A lone tryptophan marks this site on phosphoribosylglycinamide formyltransferase 1 from Ehrlichia ruminantium, where an 83-residue minibinder is modelled with one strand paired between two target strands. All structures and effects here are predictions, and binding was never measured.

Target: MTMKPLRLGILISGRGSNMQALINACQRDDFPASVSCVIAGFMSIVPEKFINKWLYKVINIHPSLLPSFKGLNAQAQALKAGVKIAGCTVHYVYPEVDGGPIIVQAAVPVFSSDSVEDLADRILKMEHICYPKAVELIAYNQLQLNGSLALSAKTLHMFYNDGAFV

Starting binder: SPATRAAFREAFNELIPEDDEALRAIFKPLFDFFAEMLDDDDDDDEFANSLLVINFPESEPNSEFDRKLVAFLEIASDFLPAR

The tryptophan is target W54. Mutations always refer to the binder, and each step is compared with the reference, the best design so far.

## Step 1: Helix 2 and the loop

Problem: What do F33I, E58P and E60Q do? F33 lies against target R7, L8, G9, S36, C37 and W54, while both glutamates only graze the target.

Solution: Predicted affinity falls sharply. I33 reaches only target S36, and P58 meets target G71 and L72. Losing the broad aromatic ring probably matters, though the loop mutations may contribute.

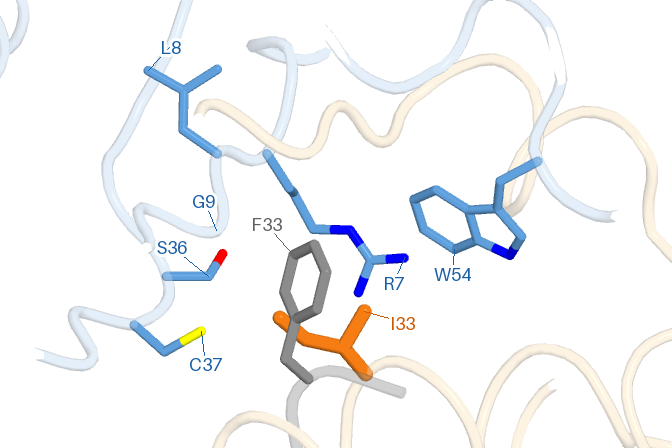
F33I near target R7, C37 and W54, with the old side chain gray, the new one orange and target residues blue. These views use one predicted model apiece and draw its polar contacts as dashes; the text goes by what most predictions agree on, which may be fewer bonds.

## Step 2: Three loop neighbours

Problem: How does the binder respond to P57E, E58R and S59T? P57 rests on target F42, M43 and S44; the others hardly make contact.

Solution: Predicted affinity holds about level. E57 and T59 find no lasting partner, but R58 reaches target M43, perhaps making up for the proline.

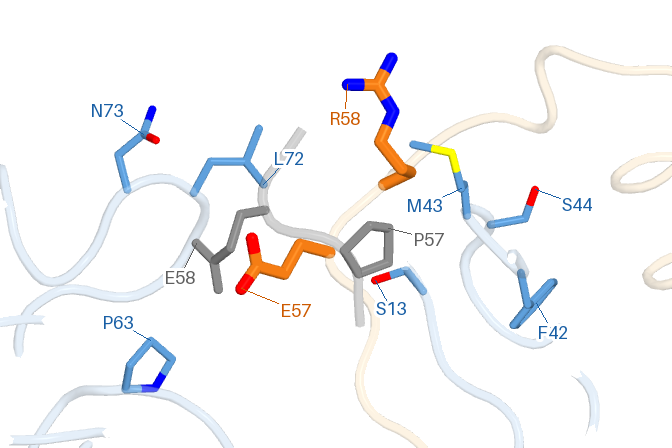
P57E and E58R with target F42, M43 and S44.

## Step 3: Two acids and a ring

Problem: What follows from E36D, F56S and D66L? E36 forms a salt bridge with target R7, F56 touches target M43, S44, V46 and N60, and D66 hydrogen-bonds to the target M43 backbone.

Solution: Predicted affinity falls. D36 keeps the bridge, S56 hydrogen-bonds to target N60, I61 and H62, and L66 loses the bond to M43. The new polar contacts apparently cannot repay the lost packing and backbone bond.

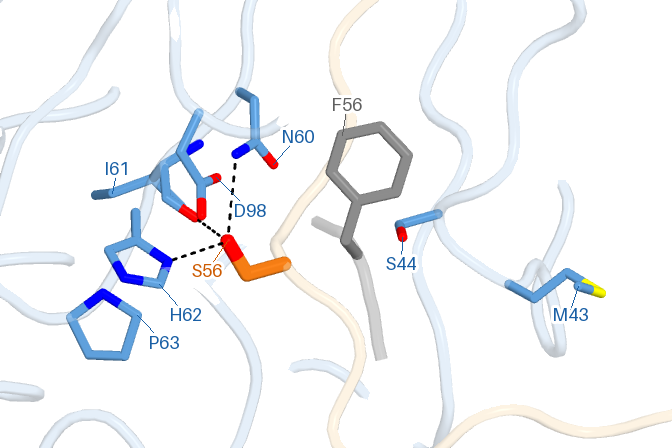
F56S with target M43, N60, I61 and H62.

## Step 4: Along the strand

Problem: Do L52F, N55L and F56Y suit the site? L52 contacts target G9, L11, F50, W54 and V58. N55 hydrogen-bonds to target N18, and F56 lies near target M43.

Solution: The result is a fall in predicted affinity. F52 keeps the same partners, L55 trades the N18 bond for packing, and Y56 shifts toward target F42 and I45. Contacts with target L11 and I39 disappear elsewhere, suggesting that the bulkier set disturbs the fit.

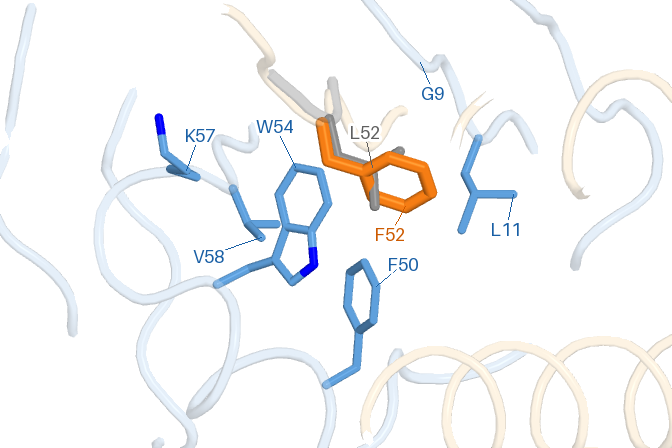
L52F with target L11, F50 and W54.

## Step 5: The start of the strand

Problem: What about N49V, L51D and E60V? N49 hydrogen-bonds to the backbone of target P5 and R7, L51 nestles among target L6, L8, I59 and I138, and E60 is peripheral.

Solution: Predicted affinity falls steeply, and the model cannot place the binder reliably. Burying a charge in L51's hydrophobic pocket is the likeliest cause, although it is not tested alone.

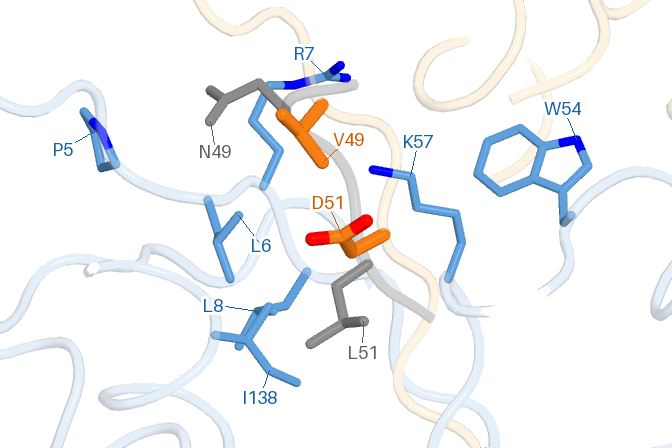
L51D and N49V with target L6, R7, L8 and I138.

## Step 6: Helix 2 and the tail

Problem: How do I26R, F27I and L80F fare? I26 touches target I39, F27 has no regular partner, and L80 leans on target F50 and W54.

Solution: Predicted affinity rises, and this design becomes the reference. R26 hydrogen-bonds to the target A40 backbone, I27 stays clear, and F80 lies against target W54. The new bond and the aromatic pairing may both help.

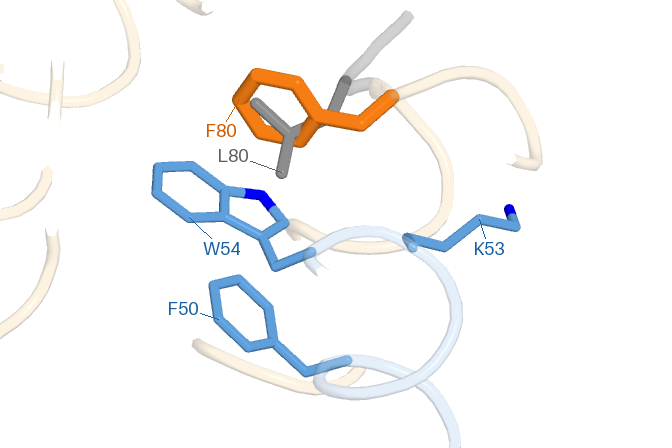
L80F with target F50, K53 and W54.

## Step 7: Shifting polarity

Problem: What comes of E36Q, N55L and F65H? E36 pairs with target R7, N55 bonds to target N18, and F65 covers target I39 and G41.

Solution: Here predicted affinity falls. Q36 reduces the salt bridge to a hydrogen bond, L55 again swaps its N18 bond for packing, and H65 loses its hold. Any of these could outweigh the leucine's added contacts.

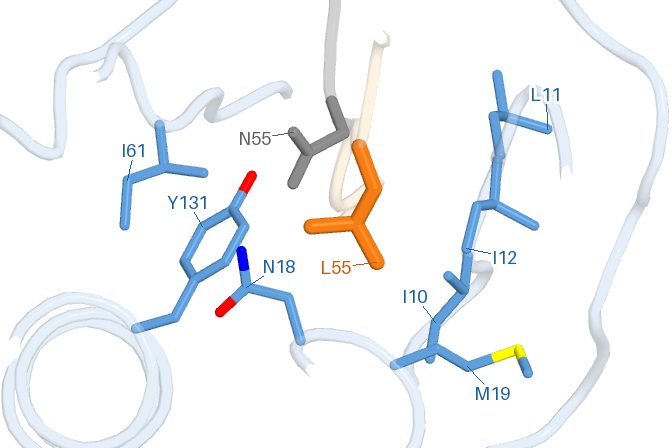
N55L with target I12, N18, M19 and Y131.

## Step 8: Helix 4 and two loops

Problem: What is the effect of E58N, L73P and R83N? L73, in helix 4, sits against target F42, P47 and F50; the other two only brush the target.

Solution: A large fall in predicted affinity follows, with no dependable placement of the binder. Proline lacks the backbone NH that a helix needs, so P73 plausibly distorts helix 4.

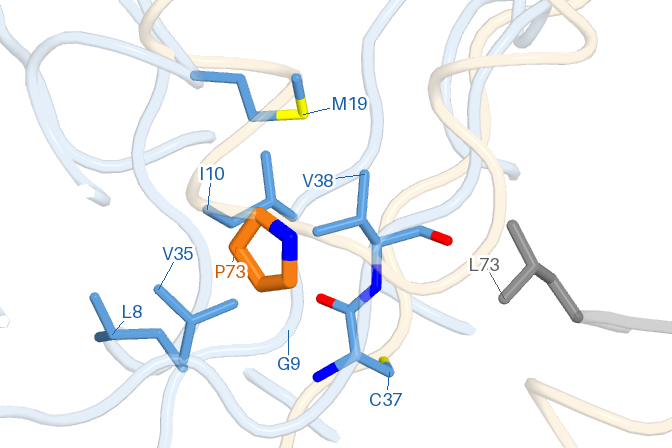
L73P, with the variant laid onto the earlier design's pose, and target L8, I10, M19 and C37.

## Step 9: Changing sizes

Problem: Where do F34L, L69Y and P81L lead? F34 contacts target F50 and W54, L69 contacts target F42, and P81 skims target K53.

Solution: Predicted affinity falls, though all three keep their partners, so their contacts do not explain it. Elsewhere, binder R26, F65 and V70 each lose a contact, hinting at shifted helices.

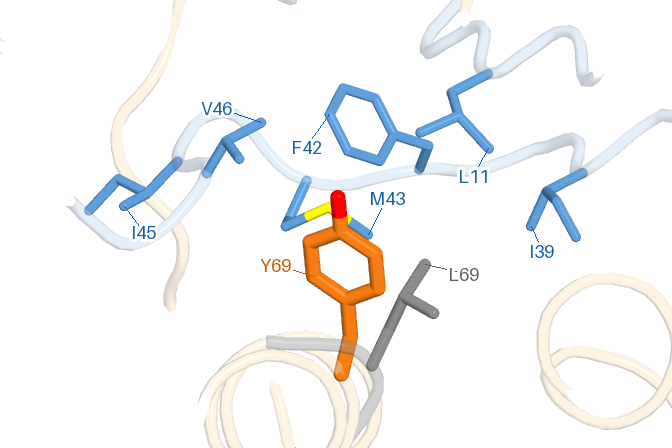
L69Y with target I39, F42 and M43.

## Step 10: Strand and flanking helices

Problem: What happens with M37I, V53A and S77A? M37 touches target W54, V53 touches target L22, I59 and Y131, and S77 touches target K49, F50 and K53.

Solution: Predicted affinity rises, making this the reference. I37 stays on W54, A53 keeps its strand pairing but leaves L22, and A77 stays on K49 and F50. Binder F33 and S50 now also touch W54. Alanine's preference for helices may help at 77, but no mutation can be credited alone.

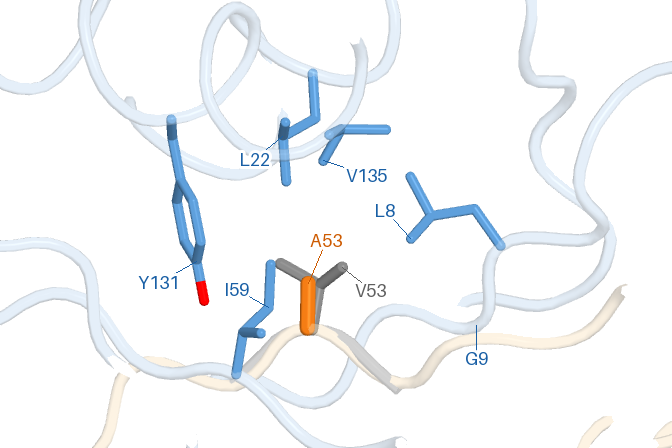
V53A with target L22, I59 and Y131.

## Step 11: One face of helix 4

Problem: How do D66S, L69I and A77L perform? D66 bonds to the target M43 backbone, L69 meets target F42, and A77 meets target K49 and F50 and bonds through its backbone to target K53.

Solution: Predicted affinity falls. S66 keeps its bond and I69 its partner, while L77 touches K53 but loses the backbone bond. Leucine may be too bulky there, and serine and isoleucine may weaken the helix.

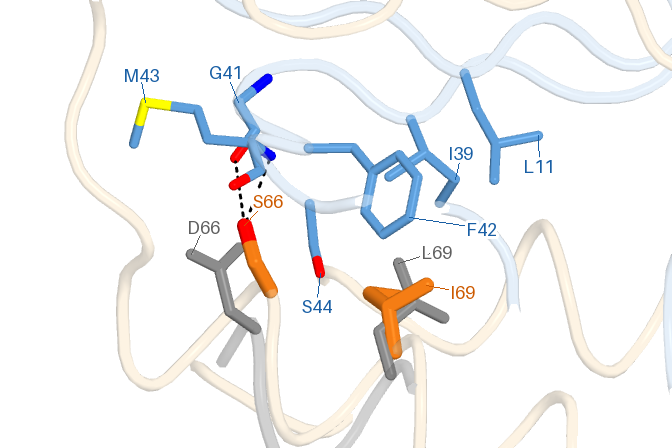
D66S and L69I with target F42, M43 and S44.

## Step 12: Helix 3 and the loop

Problem: What changes with E46F, N49R and E58G? E46 forms salt bridges with target K4 and R7, N49 bonds to the backbone of target P5 and R7, and E58 grazes target L72.

Solution: Predicted affinity barely moves. F46 rests on R7 without the bridges, R49 bonds to the backbone of target K4, R7 and A139, and G58 remains peripheral. The bridges seem dispensable, or the new bonds offset them.

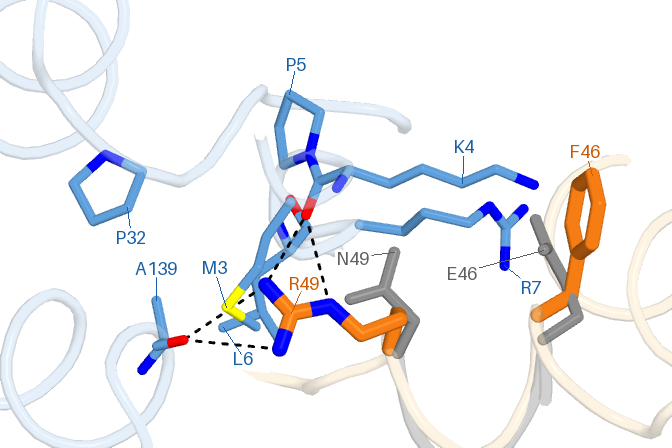
N49R and E46F with target K4, R7 and A139.

## Step 13: Longer side chains

Problem: What do N55Q, F65M and L73K bring? N55 bonds to target N18, F65 covers target I39, G41 and F42, and L73 contacts target F42, P47 and F50.

Solution: They bring a fall in predicted affinity. Q55 keeps its bonds, M65 loses steady contact, and K73 leaves F42 and bonds to the target I45 backbone. Reduced hydrophobic cover is a likely cause.

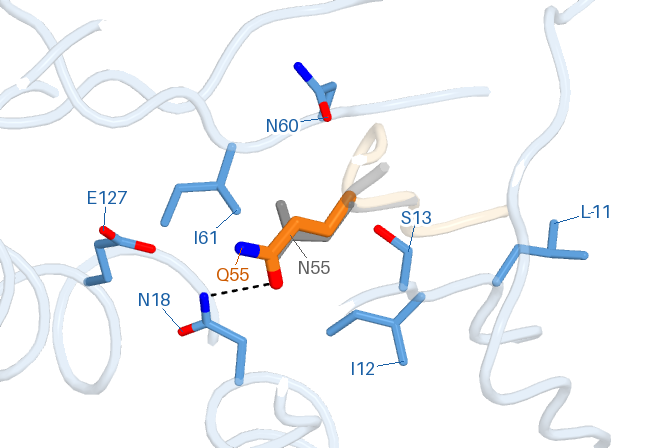
N55Q with target S13, N18 and I61.

## Step 14: The end of the strand

Problem: How do A53V, I54V and N55P compare? A53 touches target I59 and Y131, I54 touches target V46, V58, N60 and V93, and N55 bonds to target L11, S13 and N18.

Solution: Predicted affinity is essentially unchanged. V53 regains target L22, V54 gains L11 but leaves N60 and V93, and P55 exchanges its hydrogen bonds for packing. Gains may balance losses, and the N18 bond appears not to be essential.

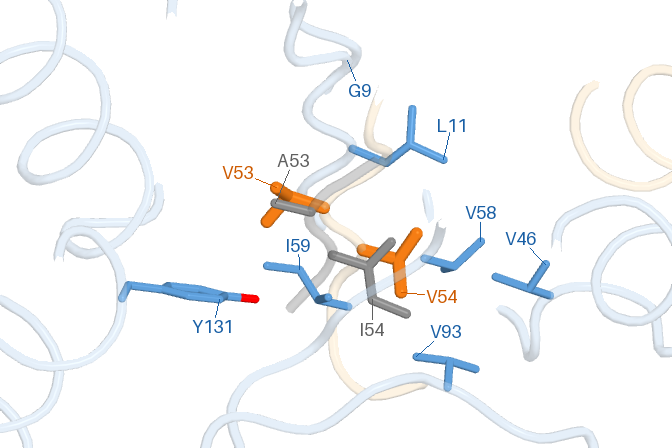
I54V and A53V with target L11, V58, I59 and Y131.

## Step 15: Three nonpolar positions

Problem: What results from F34T, P57Y and L73V? F34 lies on target F50 and W54, P57 on target M43, and L73 on target F42, P47 and F50.

Solution: Predicted affinity falls. T34 loses F50, V73 loses F42, and Y57 only skims target S13 and L72. The shorter side chains probably leave the aromatic patch underfilled.

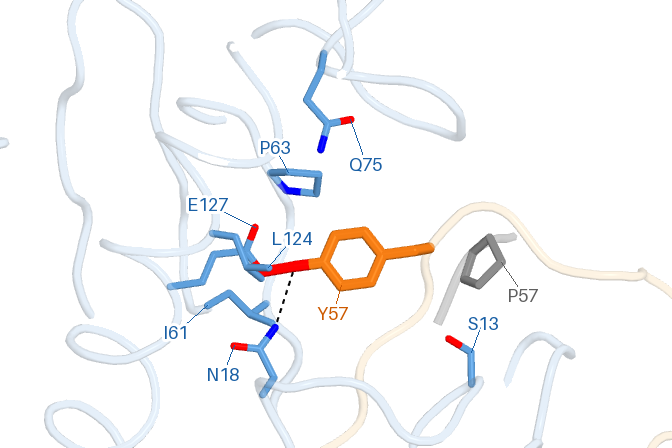
P57Y, with the old binder laid onto the new pose, and target S13, N18 and I61.

## What the target wants

The best design comes from step 10 and carries I26R, F27I, M37I, V53A, S77A and L80F. Its predicted affinity is far above that of the start, and its interface is modelled with confidence.

Final binder: SPATRAAFREAFNELIPEDDEALRARIKPLFDFFAEILDDDDDDDEFANSLLAINFPESEPNSEFDRKLVAFLEIAADFFPAR

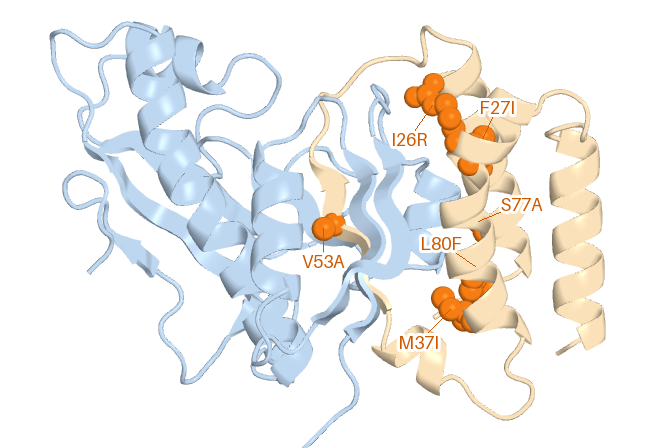
The final complex, target pale blue and binder pale orange, with side chains that differ from the start as orange spheres.

Because mutations came in groups, preferences at single positions remain inferences. The predictions favor a binder strand paired with target R7 to L11 on one side and K57 to I59 on the other, with leucines at binder 51 and 52 and compact nonpolar residues at 53 and 54.

Around target F50 and W54, they favor binder F33, F34, I37 and F80, with a small residue at 77. The target stretch from I39 to P47 suits binder F56, F65, L69 and L73, with R26 and D66 bonding to its backbone and E36 pairing with target R7 farther away. Binder positions 46, 49 and 57 to 59 accept some substitutions.

The predictions argue against a charge at binder 51, proline within helix 4, leucine at 55, and smaller or more polar replacements for the side chains that cover the target's hydrophobic patches.